Student: The target is triosephosphate isomerase, with this sequence: NRNTCIGEKLDEREAGITEKVVFEQTKVIADNLKDWSKVVLAYEPVWAIGTGKTATPQQAQEVHEKLRGWLKSNVSDAVAQSTRIIYGGSVTGATCKELASQPDVNGLLVGGASLKPEFVDIINAKQ

The starting minibinder is: LPEMVMIINNEPDEGKPPIINIFREGYVDEEYYLTDYKYENKILTLYLIDEDGEEVTMTFKLQ

The predicted pose of the binder on its target:
Amino acid sequence: NRNTCIGEKLDEREAGITEKVVFEQTKVIADNLKDWSKVVLAYEPVWAIGTGKTATPQQAQEVHEKLRGWLKSNVSDAVAQSTRIIYGGSVTGATCKELASQPDVNGLLVGGASLKPEFVDIINAKQ
Amino acid sequence: LPEMVMIINNEPDEGKPPIINIFREGYVDEEYYLTDYKYENKILTLYLIDEDGEEVTMTFKLQ
């Protein structure tokens, strides 16, 4: 299984071009990939990595939904339905349940340095 | 401690356990099904089933 990470920088989000950026990144992955069956696509905005900032659940869902739409249009309906798209970037025990509840967020990505007692809440986020 | 952990949601309403991918040294080669866990004194133990159906136990000291 291969973790494939994409995400926009803060200035790109502020400029309103998040979708363009993540679609370009996803296209690069798709151009170099033949077999999607073992791919997990991780949306990890650069501004959220190690910063204590994270996307709102609505922001994460919006990007994940558009990424799934991109896969449907540019790869196949089967790949769009089967590919797990997960969210990462400063996920905490307090934020994990609502993020995990979003229909197009298939999971969460947590860095090793963030493995704290609240990690127990994160592994139970959808349970 | 691993470099990263993916917690992939499954169908909890159908009683399906979450899938956990664990990245060590920049590489992940298997998905695990989390069947149980134990957390005591900052020691997290994960009880897992691998892709071949074999039981795997992983232990982490949490900060």
């Amino acid at each position: 299984n291969r973790n494939t990470c994409i995400g926009e920088k803060l200035d790109e989000r502020e400029a309103g071009i998040t979708e363009k950026v993540v679609f370009e990144q996803t296209k690069v992955i798709a151009d170099n990939l033949k077999d999607w069956s073992k791919v997990v696509l991780a949306y990890e905005p650069v501004w959220a990595i190690g910063t204590g900032k994270t996307a709102t659940p609505q922001q994460a869902q919006e990007v994940h939904e558009k990424l799934r739409g991109w896969l449907k249009s540019n790869v196949s309906d089967a790949v769009a339905q089967s590919t797990r798209i997960i969210y990462g970037g400063s996920v905490t025990g307090a934020t994990c349940k609502e993020l995990a509840s979003q229909p197009d967020v298939n999971g969460l990505l947590v860095g090793g340095a963030s493995l704290k007692p609240e990690f127990v809440d994160i592994i139970n986020a959808k349970q | 401690l691993p470099e990263m952990v993916m917690i992939i949601n499954n169908e909890p309403d159908e009683g399906k356990p979450p899938i956990i991918n664990i990245f060590r040294e920049g590489y992940v080669d298997e998905e695990y099904y989390l069947t149980d866990y134990k957390y005591e004194n900052k020691i997290l133990t994960l009880y897992l089933i691998d892709e071949d159906g074999e039981e795997v136990t992983m232990t982490f000291k949490l900060q």

Tutor: All structures and binding outcomes here come from computed predictions rather than measurements.

Student: Does M4K+I7P make the binder stick better to the target?

Tutor: No, predicted binding is far worse, and no reliable complex emerges. In the starting design, the binder's first strand carries Met4, against target Leu109, and Ile7, which pairs backbones with target Leu108 and touches Phe119 and Ile123. Proline lacks the backbone NH used in strand pairing, while lysine brings charge to a hydrophobic contact. Either could be responsible.

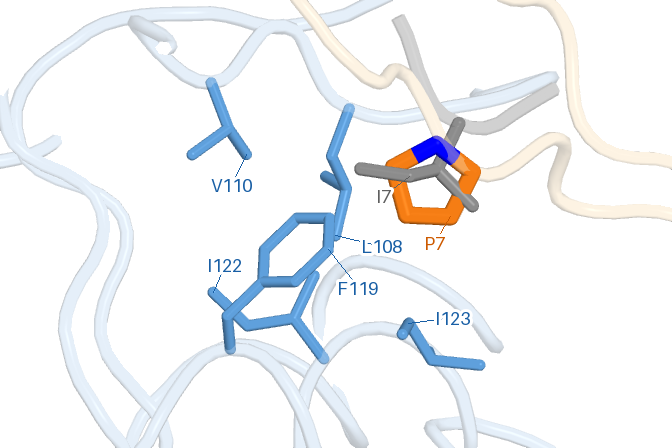
I7P beside target Leu108, Phe119 and Ile123, with the old side chain gray, the new one orange and target residues blue. Here and below, any dashes link polar atoms that lie close in one sampled model; only those that persist from model to model count as bonds in the text.

Student: Does N10G+Y39F damage the interface?

Tutor: No, it likely benefits binding, and both substitutions enter the baseline. Binder loop position 10 only grazes target Lys126 before and after. Phe39, on the third strand, keeps tyrosine's contacts with target Pro117 and Val120, a nonpolar patch that may have little use for a hydroxyl. Binder Asn9 gains a hydrogen bond to the backbone of target Val105, and binder Val5 and Leu34 reach target Ser114 and Ile123 respectively, though one backbone bond to target Gly112 goes. Neither substitution can be credited alone.

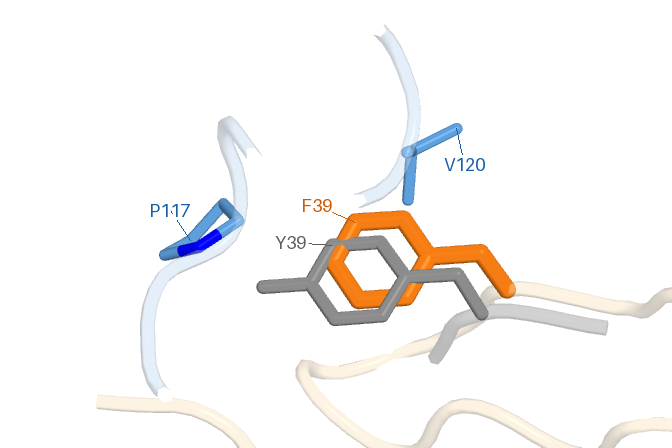
Y39F with target Pro117 and Val120.

Student: Gain, loss or no change from I20E?

Tutor: A large predicted loss, with no dependable binding arrangement. Ile20, on the binder's second strand, has no stable target contact, so lost contacts cannot explain it. Perhaps it supports the hydrophobic interior behind the interface, where a charge would be costly.

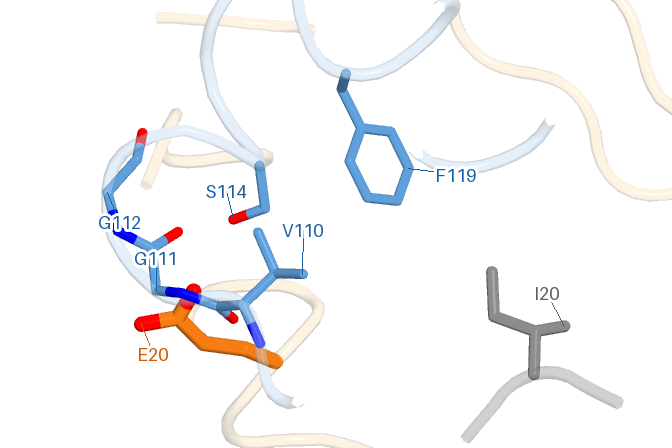
I20E laid onto the earlier design's pose, with target Val110, Ser114 and Phe119.

Student: If I7V were made, would binding suffer?

Tutor: No, it is expected to hold steady, and the baseline keeps Ile7. Valine preserves the backbone pairing with target Leu108 and the packing against Phe119 and Ile123. It no longer reaches target Ile122, and binder Ile8 leaves target Val40, but a slightly smaller branched hydrophobe seems sufficient.

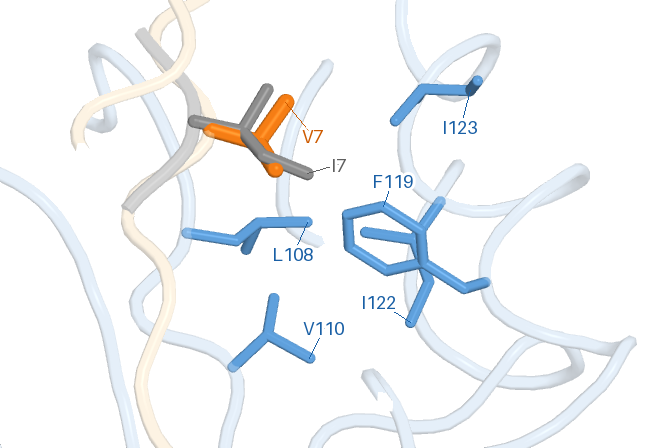
I7V with target Leu108, Phe119, Ile122 and Ile123.

Student: Does N9R disrupt association with the target?

Tutor: Yes, severely, according to the prediction. Asn9, in the loop after the binder's first strand, hydrogen-bonds to the backbone of target Ala100, Val105 and Asn106. Arginine keeps the main-chain pairing with Asn106 and packs against it and Lys126, but loses those side-chain bonds. It is probably too long to stand in for the compact amide.

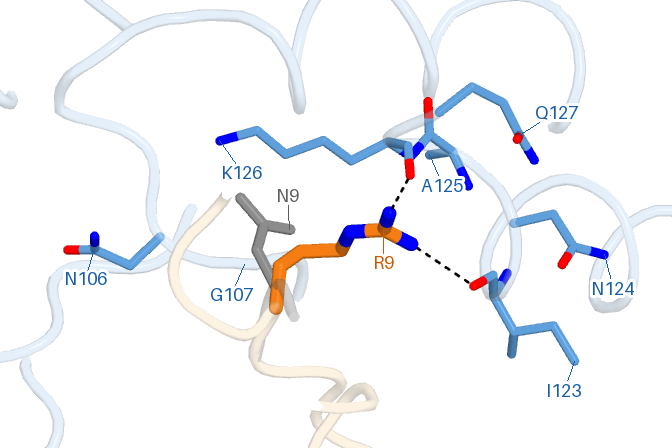
N9R with target Asn106, Gly107 and Lys126.

Student: Relative to the baseline, would V5F+N9V be expected to raise or lower binding?

Tutor: Lower it, most likely. On the binder's first strand, Phe5 keeps valine's backbone pairing with target Val110 and contact with Phe119, trading Ser114 for Leu115. Binder Val9 packs against target Ala100, Gly107 and Lys126, but its side chain cannot hydrogen-bond. That is a plausible cause, though phenylalanine's bulk may contribute.

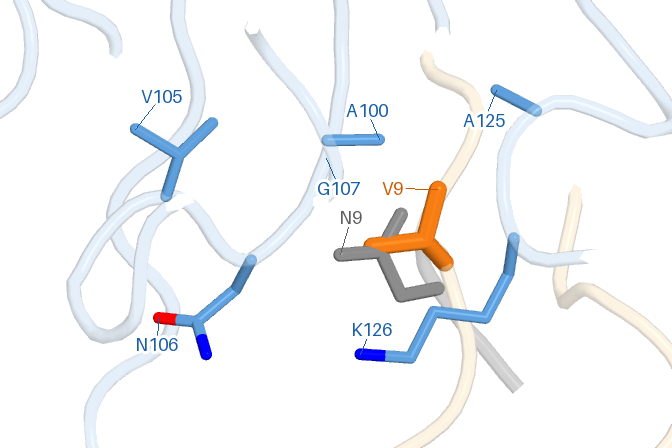
N9V with target Ala100, Val105, Asn106 and Lys126.

Student: Does N9S help the binder hold on?

Tutor: No, modelled binding is worse. Serine retains the main-chain bond to target Asn106 and touches Lys126, but replaces none of asparagine's side-chain bonds. Being small and polar is apparently insufficient, since one short hydroxyl lacks the amide's reach.

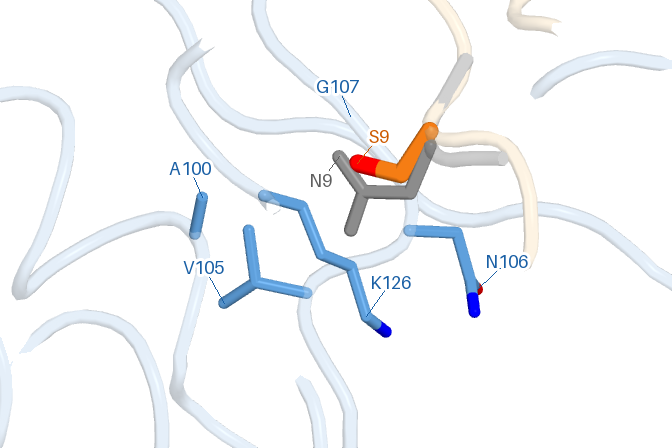
N9S with target Ala100, Val105, Asn106 and Lys126.

Student: Would V5I+I7P harm the interface?

Tutor: Yes, binding likely suffers badly, and the binder has no credible placement. Binder Val5 and Ile7 normally pair with target Val110 and Leu108. Isoleucine suits a strand, so proline, common to this variant and M4K+I7P, is the stronger suspect, although it is not tested alone.

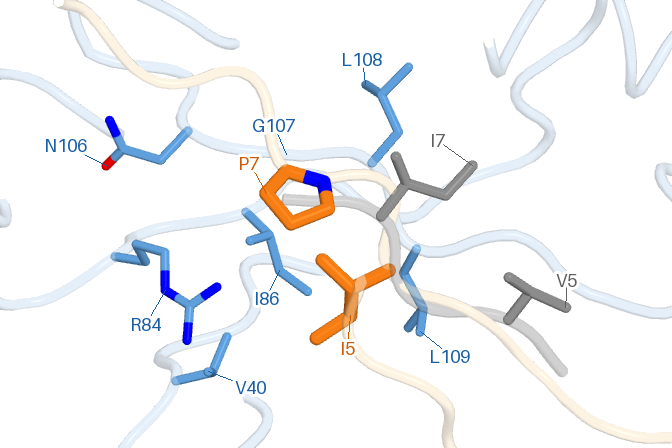
V5I+I7P with target Val40, Ile86, Leu108 and Leu109.

Student: Is G10Q a gain, a loss or no change?

Tutor: A computed loss. Glutamine gives up glycine's glancing contact with target Lys126. Next door, binder Asn9 loses its bonds to target Ala100 and Val105, despite new contacts elsewhere with target Gly112 and Lys126. Position 10 may act indirectly, by influencing how the loop presents Asn9.

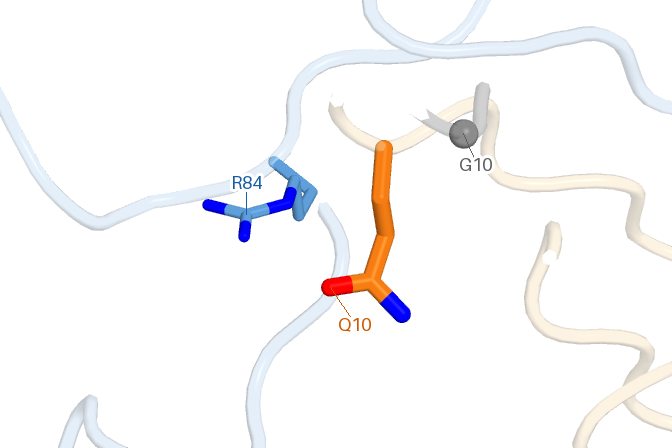
G10Q with target Arg84.

Student: Would binding suffer with N9T+E31N?

Tutor: Yes, the prediction has it suffering heavily. Binder Thr9 still bonds to the backbone of target Asn106, but not to Ala100 or Val105. In another binder loop, Glu31 hydrogen-bonds to and packs against target Asn1, whereas Asn31 makes no lasting contact. Two polar attachments are affected together, so this step cannot separate them.

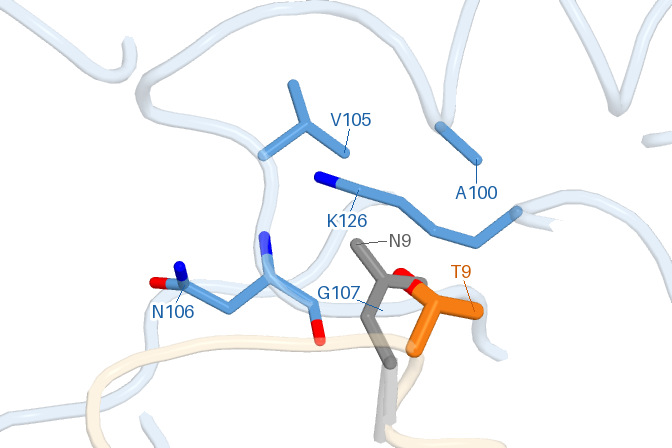
N9T with target Ala100, Val105, Asn106 and Lys126.

Student: Is association disrupted by L34G?

Tutor: Yes, it is predicted to weaken greatly. Leu34, on the binder's third strand, rests against Ile123 in a target helix. Glycine removes that contact, and binder Tyr37 loses its own with Ile123. This probably uncovers a hydrophobic patch, and glycine's flexibility may also loosen the strand.

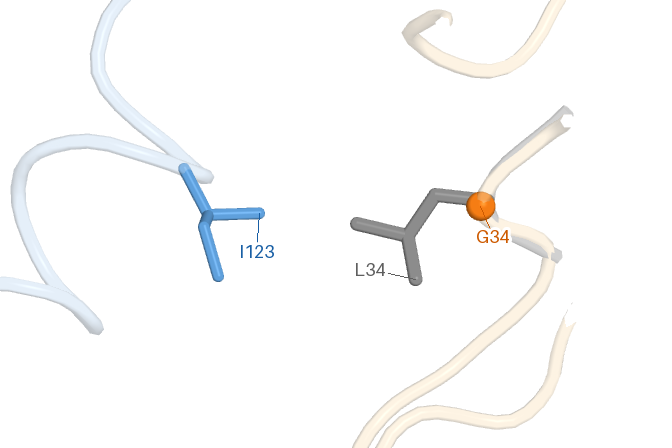
L34G with target Ile123.

Student: Should V5T+F39W raise or lower binding?

Tutor: Lower it sharply, most likely, as no convincing complex is found. Threonine puts a hydroxyl where binder Val5 meets target Phe119. Tryptophan enlarges the ring that binder Phe39 lays against target Pro117 and Val120. Misplaced polarity, crowding or both could be at work.

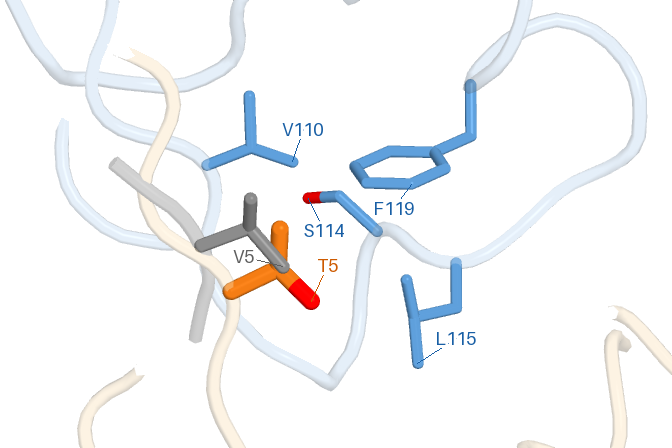
V5T with target Val110, Ser114 and Phe119.

Student: Does P12H make the binder stick better?

Tutor: No, it makes predicted binding worse. Binder loop residue Pro12 touches target Gln127, while histidine finds no steady partner. A backbone bond to target Gly112 returns, but binder Val5 leaves target Ser114. Proline's rigidity may help hold this loop in shape.

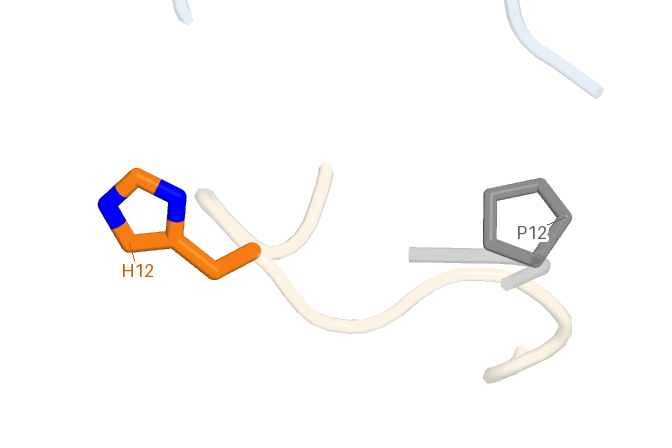
P12H with the old binder laid onto the new pose and no target residue close enough to draw.

Student: Does I20A damage the interface?

Tutor: Yes, binding likely suffers, though less than with glutamate. Neither isoleucine nor alanine steadily touches the target, yet binder Asn9 loses its bonds to target Ala100 and Val105, and binder Pro12 leaves target Gln127. Both results fit a supporting role for a large hydrophobe at position 20.

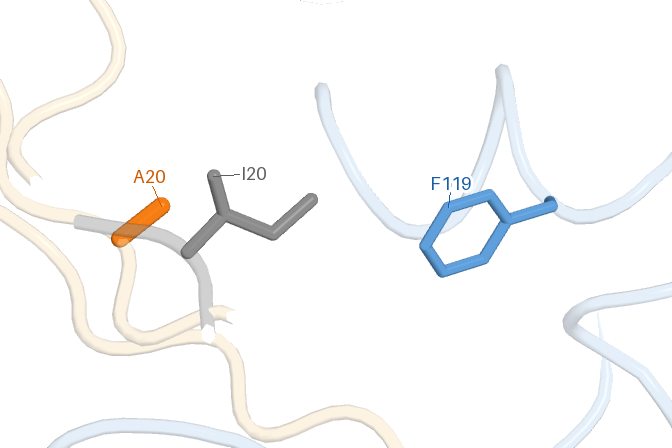
I20A with target Phe119.

Student: Gain, loss or no change from E3D+I7T?

Tutor: A large loss in the prediction, with the binder's position left uncertain. Binder loop residue Glu3 bonds to target Ser114 through its backbone, which aspartate could in principle also do. Thr7 resembles the tolerated valine in shape but brings a hydroxyl toward target Phe119, Ile122 and Ile123. That seems the likelier cause, though it is not isolated.

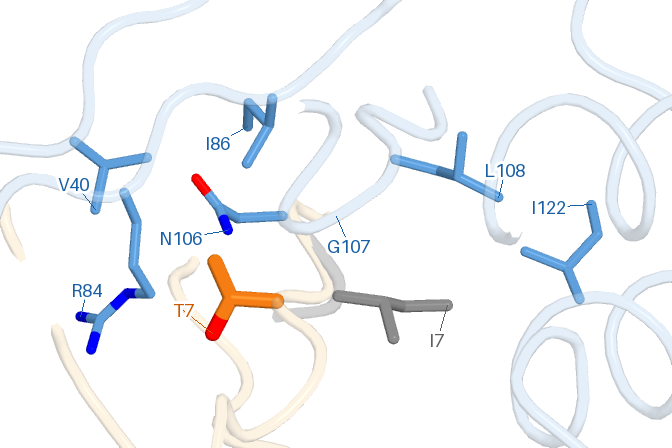
I7T with target Asn106, Gly107, Leu108 and Ile122.

Student: If N9E were made, would binding suffer?

Tutor: Yes, it is expected to weaken. Glutamate forms a salt bridge with target Lys126 and a hydrogen bond to Asn106, but loses asparagine's side-chain bonds to the target backbone. A carboxylate cannot donate hydrogen bonds as an amide does, and the new charge pair apparently fails to compensate.

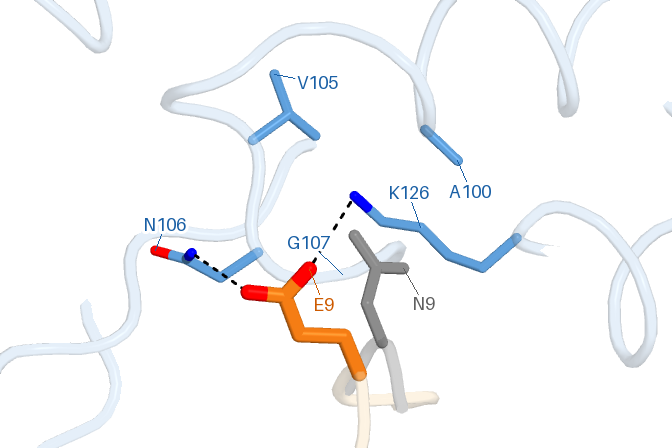
N9E with target Ala100, Val105, Asn106 and Lys126.

Student: Does N9T by itself disrupt association?

Tutor: Yes, modelled association is far weaker, with no trustworthy pose. Threonine's short, branched side chain presumably cannot reproduce the amide's bonds to target Ala100, Val105 and Asn106. N9T is therefore enough for a large drop, and the effect of E31N remains unknown.

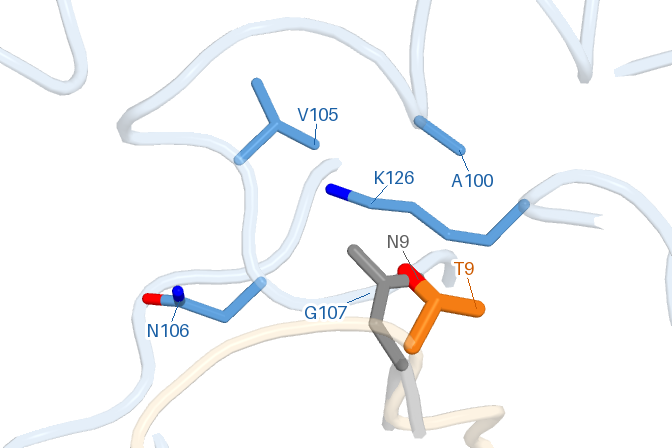
N9T with target Ala100, Val105, Asn106 and Lys126.

Student: Would G10P+F39L be expected to raise or lower binding?

Tutor: Lower it, most likely. Binder Pro10 brushes target Lys126 as glycine does, but restricts the loop. Binder Leu39 keeps target Val120 and loses Pro117, perhaps because it lacks a broad, flat ring. Contacts with target Ser114, Ile123 and Gln127 also go, while the Gly112 bond returns. Either substitution may contribute.

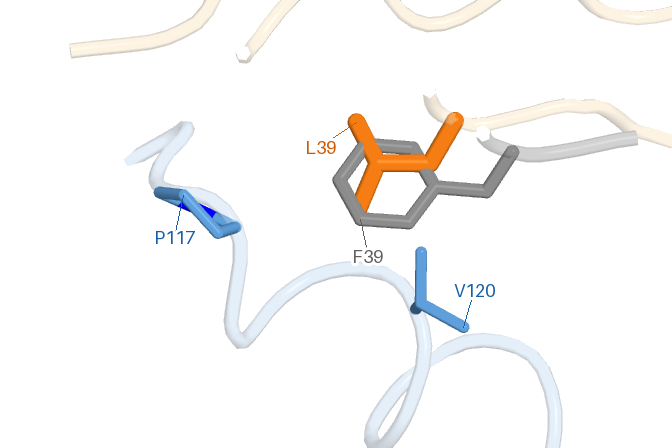
F39L with target Pro117 and Val120.

Student: Does M6Y make the binder stick better?

Tutor: Yes, predicted binding improves greatly, and Tyr6 joins the baseline. On the binder's first strand, Met6 packs against target Val40 and Ile86. Tyrosine keeps both and adds Asn3 and Leu109, while binder Ile20 now reaches target Phe119. The ring probably covers this largely hydrophobic face of the target's sheet more fully. No hydrogen bond appears for its hydroxyl.

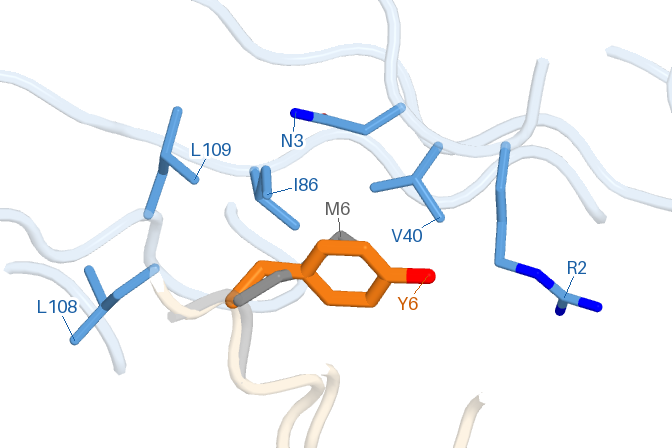
M6Y with target Asn3, Val40, Ile86 and Leu109.

Student: Which design comes out best overall?

Tutor: The one carrying M6Y+N10G+Y39F, which has a confidently modelled interface and far better predicted binding than the start. Its sequence is: LPEMVYIINGEPDEGKPPIINIFREGYVDEEYYLTDYKFENKILTLYLIDEDGEEVTMTFKLQ

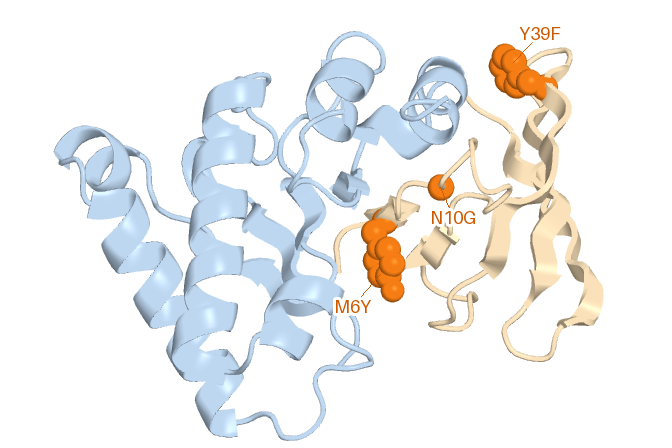
The whole final complex, with the target pale blue, the binder pale orange and side chains that differ from the start as orange spheres.

Student: What does this target want from a binder?

Tutor: The predictions favor a strand that pairs with the target's backbone at Asn106, Leu108 and Val110, with hydrophobic side chains on both faces. On one face, binder Tyr6 covers target Val40, Ile86 and Leu109. On the other, binder Val5 and Ile7 meet target Phe119, with valine also acceptable at 7. Just past the strand, asparagine at 9 beats every replacement tried, probably because its amide fits the target's backbone there. Gly10 and Pro12 are worth keeping in that loop.

The target's helical surface from Pro117 to Asn124 is covered by binder Leu34, Tyr37 and Phe39, with Ile20 apparently providing support. In the final model, binder Glu31 also forms salt bridges with target Arg2 and Arg84, and binder Glu51 with Arg2, though their value is not isolated.

The predictions argue against trading Asn9 for a salt bridge, shrinking Leu34, and shrinking or charging Ile20. Less certainly, because the evidence comes from paired substitutions, they also disfavor proline in the pairing strand and polar side chains at its hydrophobic contacts.